# A nanobody against a PRELI/MSF1 domain-containing protein

The target was a PRELI/MSF1 domain-containing protein from Saccharomycetales.

Target sequence: MVLYFENKHNYNFDFETASLAYLNRYPNPFAKHVLSVDTLDHYIDSQGQLCTTRVVVKRGKLPSFIKPFLGVANLNSWIIEKSIINPKTKTLISYTSNIDHRKFIRVEEYIKYKGDVGAGCTTVESKVKFSSNFFGLKSKIEEWSHKRFSTNIQNSRDGLNYVMTKLKERGRNYLIQKQAQMMMQILNQVD

Starting nanobody, numbered sequentially rather than by an antibody scheme: EVQLVESGGGLVQPGGSLRLSCAASDYTFSINGMGWYRQAPGKGREFVAAISRNGNPDYADSVKGRFTISRDNSKNTVYLQMNSLRAEDTAVYYCAAGVVSEGIYFYWGQGTQVTVSS

All structures and binding changes described here were predicted by computation, not observed in experiments.

## The binder's three loops

The first trial combined G35A in CDR1 with A96R in CDR3, and the binder was predicted to hold the target more loosely. Neither it nor the starting design had a well-defined placement on the target, so no contact could account for the loss. The starting design remained the baseline.

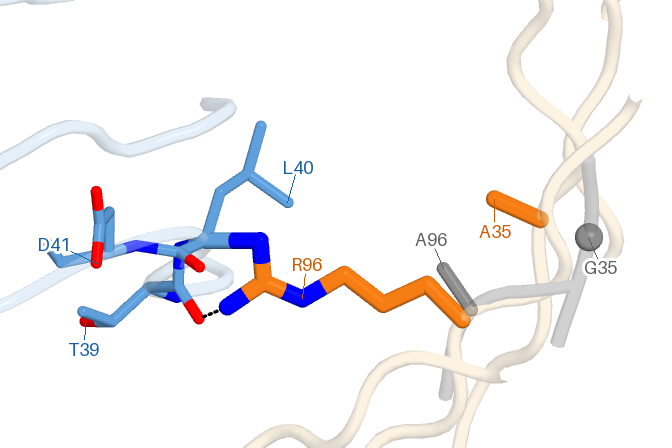
A96R and G35A near target T39, L40 and D41, with the old binder laid onto the new pose; in close-ups, old side chains are gray, new ones orange and target residues blue. Dashes in these pictures mark polar contacts in a single prediction; only those that persist from model to model count as bonds in the text.

For I104L with F106E, both in CDR3, the computed result was poorer binding. One substitution rearranged an aliphatic side chain, and the other exchanged an aromatic ring for a charge. The binding mode was still unresolved, and neither was kept.

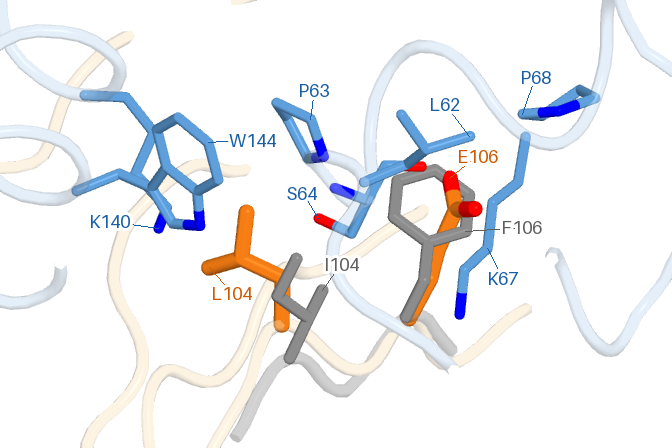
I104L and F106E near target L62, P63, S64, K67, P68, K140 and W144, with the old binder laid onto the new pose.

For the binder carrying F29S in CDR1 and S52T in CDR2, predicted association was favored over the baseline. A defined complex now emerged, with the binder lying against the target's helical P68, F69 and L70. The binder's S29 made no persistent contact, and its T52 only grazed target P68 and G71. The benefit may therefore have been indirect, perhaps through loop shape, and could not be assigned to either substitution. Both entered the baseline.

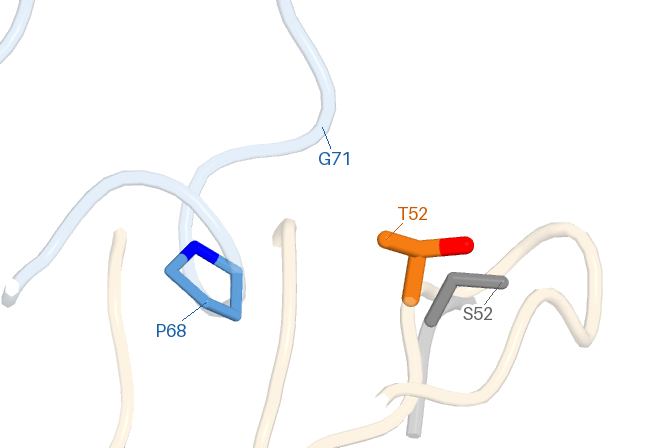
S52T beside target P68 and G71.

## Around target P68, F69 and L70

With G33M in CDR1, D58L in CDR2 and A96I in CDR3, the modelled grip was far worse. In the baseline, the binder's G33 had formed a backbone-to-backbone hydrogen bond with target F69, its A96 had rested against the same residue, and its D58 had lain against target P68. The variant had no dependable placement. Enlarging two small residues beside F69 may have crowded it, although the three effects were inseparable.

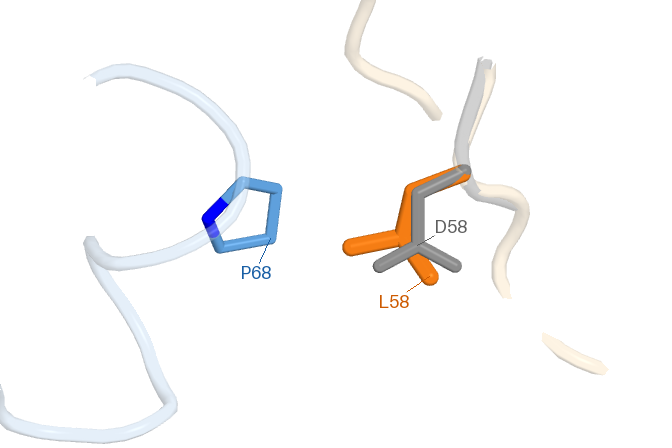
D58L beside target P68, with the variant laid onto the earlier design's pose.

G33R, tried alone, was predicted to make the binder hold much more loosely. The defined complex, with its hydrogen bond to target F69, was no longer recovered. Arginine has the same backbone bonding groups as glycine, so the likely problem was a lack of room, or the loss of a backbone conformation that glycine adopts easily.

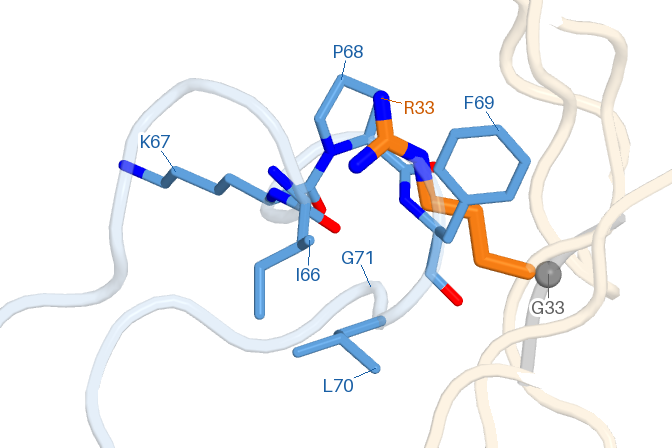
G33R beside target I66, K67, P68, F69, L70 and G71, with the variant laid onto the earlier design's pose.

The computed outcome of D58E, together with G98D and Y105A in CDR3, was much poorer binding. Previously, the binder's D58 had met target P68, its G98 had brushed F69 and L70, and its Y105 had lain against target K103. No clear binding mode survived. A carboxylate beside two hydrophobic residues could have been costly, but so could lengthening residue 58 or removing the tyrosine ring.

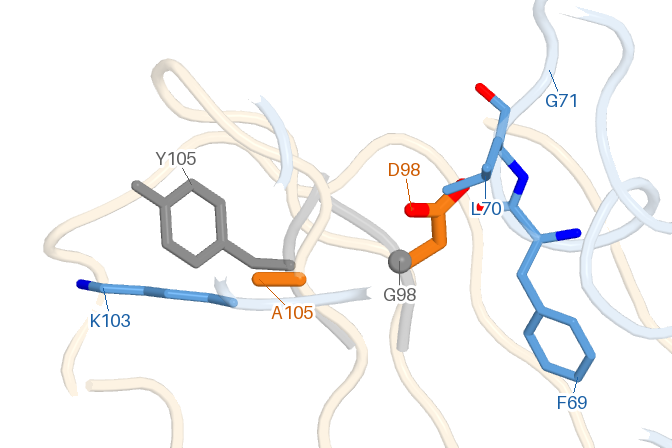
G98D and Y105A with target F69, L70, G71 and K103, the variant laid onto the earlier design's pose.

## CDR3 and the hydrophobic surface

With F106Y in CDR3, predicted association was strongly disfavored relative to the baseline. The binder's F106 had nestled against target F69 and F134, whereas the tyrosine variant could not be placed reliably. The only addition was a hydroxyl, which suggested that this aromatic site lacked either the space or a hydrogen-bonding partner for it.

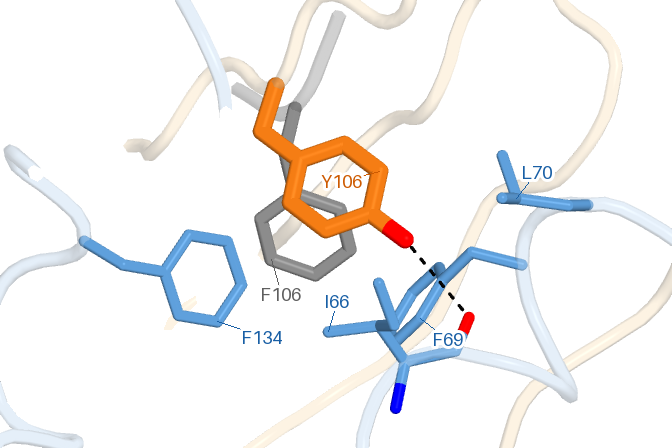
F106Y with target I66, F69, L70 and F134.

Carrying G33L, G98T and I104V, the binder was expected to grip far worse. Its two glycines had adjoined target F69, while its I104 had fitted against target L70, L75 and F104. The variant's position on the target was uncertain. Replacing G33 could have been enough, judging from G33R, though extra bulk at 98 and a shorter side chain at 104 may have contributed.

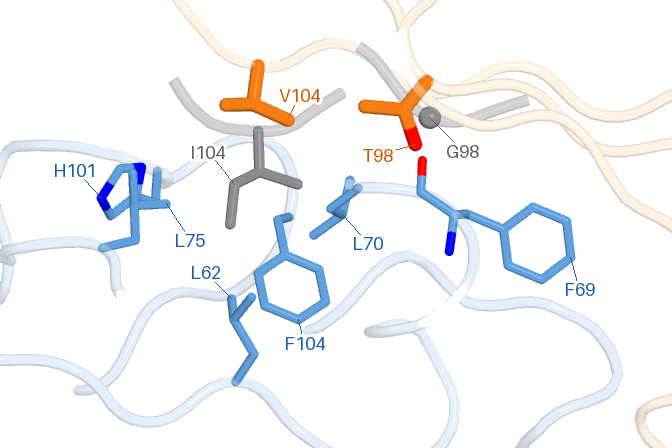
I104V and G98T with target L62, F69, L70, L75, H101 and F104, the variant laid onto the earlier design's pose.

F106L gave a binder predicted to hold more loosely, a smaller setback than F106Y. The baseline's packing against target F69 and F134 again gave way to an unresolved complex. Leucine is nonpolar but smaller than phenylalanine and not flat, so the site appeared to select for shape as well as hydrophobicity.

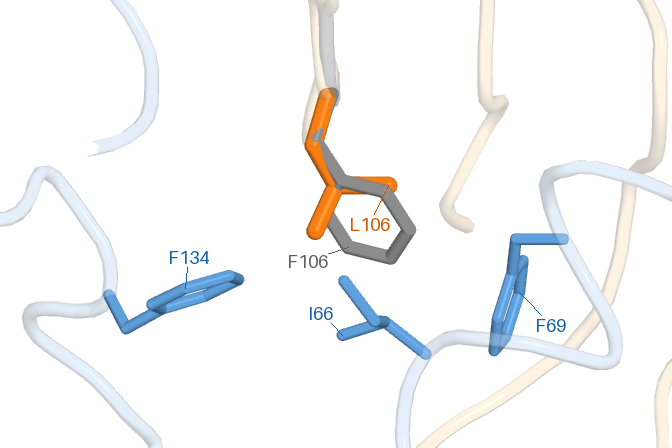
F106L with target I66, F69 and F134.

For G103V with I104M in CDR3, the calculation gave poorer binding. The binder's G103 had made glancing contact with target H101, and its I104 had occupied the patch formed by target L70, L75 and F104. No trustworthy arrangement replaced these contacts. Valine may have restricted the loop, or flexible methionine may have fitted less well than branched isoleucine.

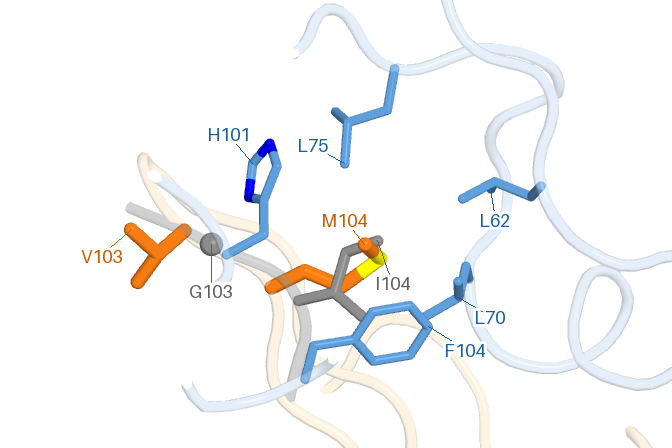
I104M and G103V with target L62, L70, L75, H101 and F104.

## Around target L70 and K103

For the binder with N32F in CDR1 and Y105E in CDR3, modelled association was heavily disfavored. Its N32 had both touched target L70 and hydrogen-bonded to that residue's backbone, and its Y105 had rested on target K103. The variant found no convincing placement. Phenylalanine is bulkier than asparagine and lacks its hydrogen-bonding amide, but the trial could not separate that change from the new charge. The baseline still carried only F29S and S52T.

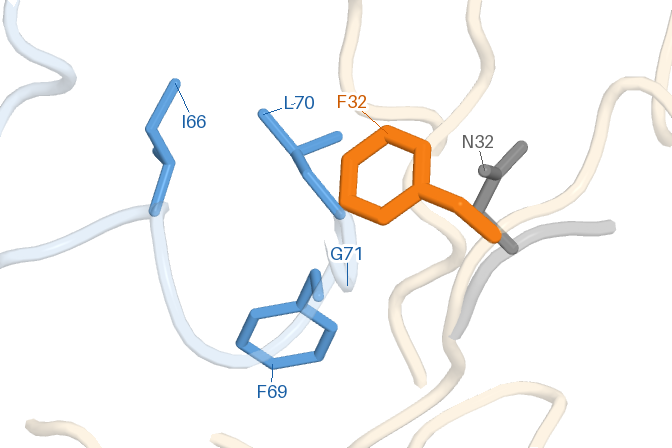
N32F with target I66, F69, L70 and G71, the variant laid onto the earlier design's pose.

With Y105V, the predicted grip was far better. Valine lay against target K103, as tyrosine had, and the binder's framework residue W108 gained contact with target F134. The aromatic ring at 105 was evidently dispensable. Its replacement may have let the neighboring segment settle against the target, although the contacts only partly explained so large a gain. Y105V joined the baseline.

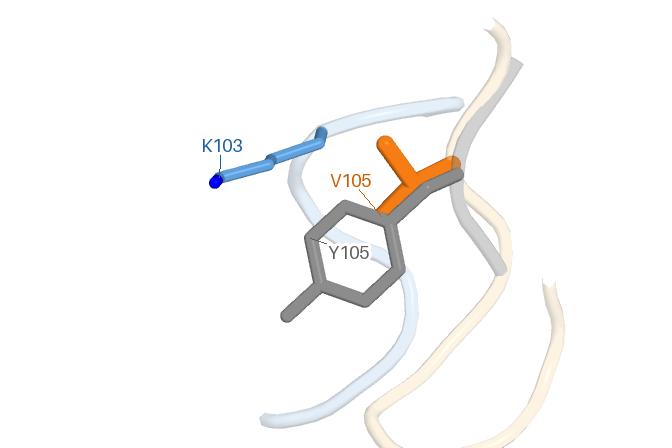
Y105V beside target K103.

S30R in CDR1, with V100I and V105E in CDR3, was predicted to make the binder hold more tightly. Its E105 formed a salt bridge with target K103, where valine had offered only packing. Its I100 met target L70 and V72, whereas V100 had met L70 and L75. Residue 30 had no lasting target contact before or after.

Elsewhere, the binder's framework Y37 and F47 gained packing against target F65, and its I104 reached target F134. Lost were the hydrogen bonds from binder N32 to target L70 and from the backbone of binder I104 to target H101, along with the contact between binder W108 and target F134. The salt bridge was a plausible contributor, but no single substitution could be credited. The tolerance of glutamate here also cast suspicion on N32F in the earlier pairing. All three substitutions entered the baseline.

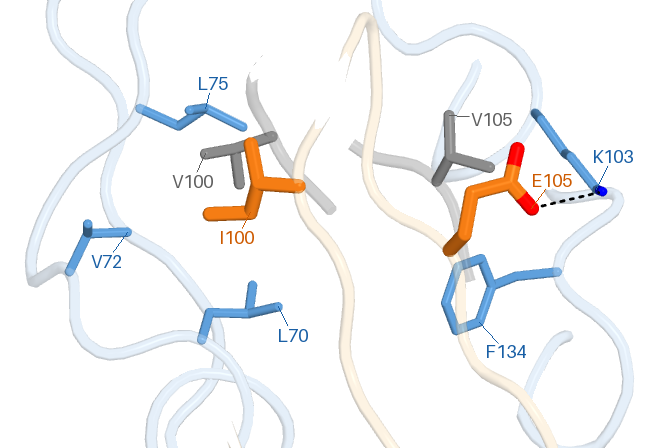
V100I and V105E with target L70, V72, L75, K103 and F134.

## The CDR2 edge and the region around target F69

The predicted result of T52F in CDR2 was much poorer binding. The binder's threonine had only skimmed target P68 and G71. Phenylalanine pressed against target L70 and G71, but the binder's Y37 lost its packing on target F65. The larger ring may have shifted the binder, gaining local contact at the expense of the wider fit.

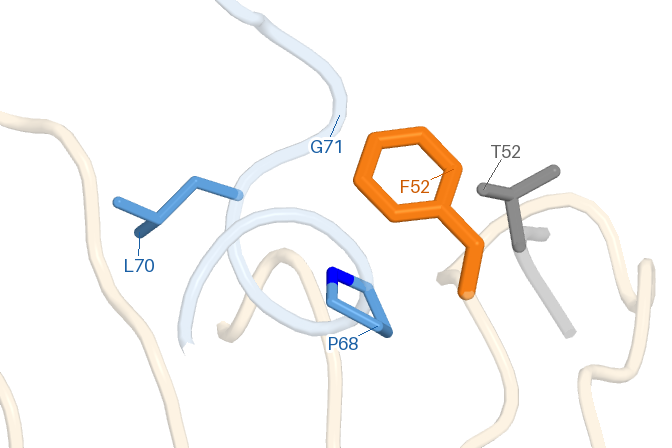
T52F with target P68, L70 and G71.

For the binder combining M34W in CDR1 with I100V and F106V in CDR3, computed association was strongly disfavored. Its M34 had lightly touched target F69, its I100 had met L70 and V72, and its F106 had lain among I66, F69, F134 and L137. The variant's binding mode was indeterminate. Earlier baselines had tolerated V100, so the loss of the ring at 106 or the bulk of W34 seemed the likelier cause.

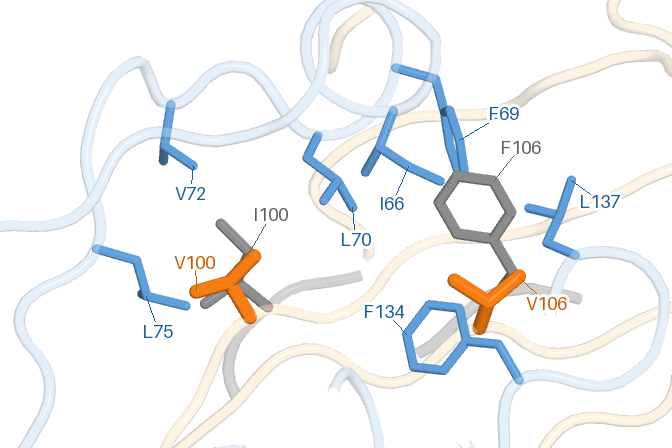
F106V and I100V with target I66, F69, L70, V72, L75, F134 and L137.

With G33F, the modelled grip was far worse. The binder's G33 had retained its backbone hydrogen bond to target F69, but the variant had no credible placement. An aromatic side chain fared as badly as arginine had, suggesting that the obstacle was bulk or backbone geometry rather than charge.

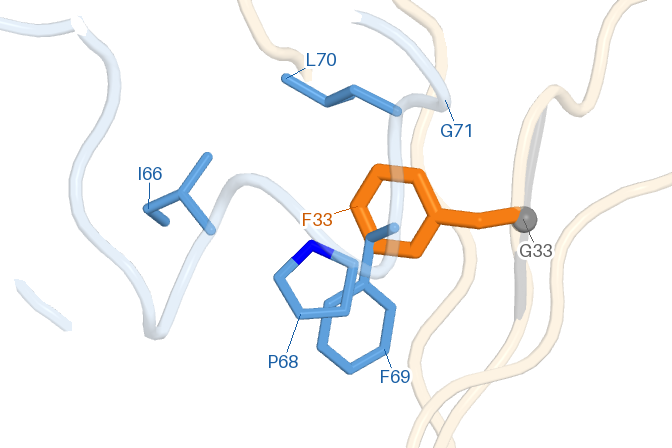
G33F with target I66, P68, F69, L70 and G71, the variant laid onto the earlier design's pose.

G35Y in CDR1 with E105D in CDR3 was predicted to make the binder hold much more loosely. Its G35 had sat at the margin of target F69 and its E105 had paired with target K103, but the variant yielded no well-defined complex. Tyrosine may have intruded on F69, or aspartate, one methylene shorter than glutamate, may have reached the lysine poorly.

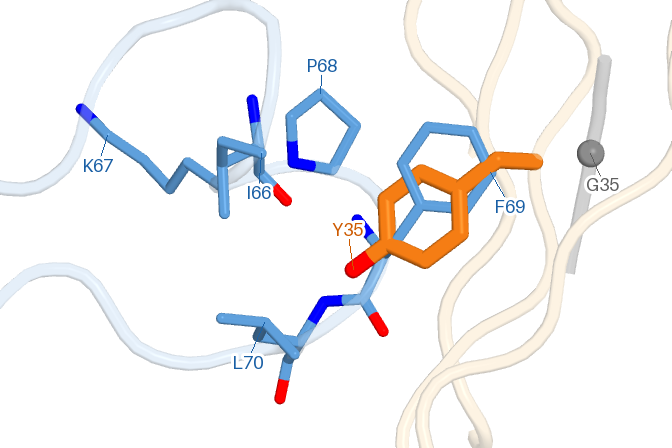
G35Y with target I66, K67, P68, F69 and L70, the variant laid onto the earlier design's pose.

## What the target asks of a binder

The best design overall carried F29S, S30R, S52T, V100I and Y105E. It had a well-defined modelled interface and was predicted to bind far better than the starting nanobody.

Final sequence: EVQLVESGGGLVQPGGSLRLSCAASDYTSRINGMGWYRQAPGKGREFVAAITRNGNPDYADSVKGRFTISRDNSKNTVYLQMNSLRAEDTAVYYCAAGVISEGIEFYWGQGTQVTVSS

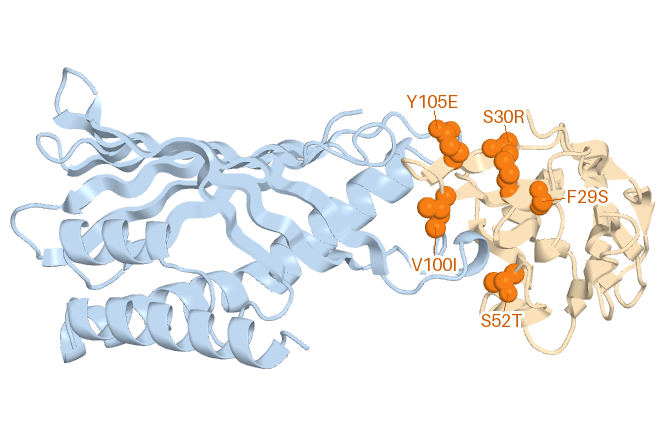
The whole final complex, with the target pale blue, the binder pale orange and side chains that differ from the start as orange spheres.

The predictions favored a close, largely nonpolar fit around target F69. On the binder, this meant glycine at 33 for a close backbone hydrogen bond, and phenylalanine at 106 against target I66, F69, F134 and L137. Branched aliphatic residues at 100 and 104 covered target L70 and nearby hydrophobic residues. Small residues at 35, 96 and 98 also appeared preferable, though these were changed only in combinations.

The binder's framework extended the interface, although its contacting residues were never varied. Y37 and F47 met target F65 and F69, R45 lay against G136, and W108 met F135 and L137. Y37 and W108 also hydrogen-bonded to the backbones of target F65 and F135, respectively. Opposite target K103, the predictions favored valine over tyrosine at binder position 105, and the best design placed a salt-bridging glutamate there.

The clearest things to avoid, by these predictions, were a large side chain at binder position 33, a bulky ring at 52, and either an added hydroxyl or a smaller aliphatic side chain at 106.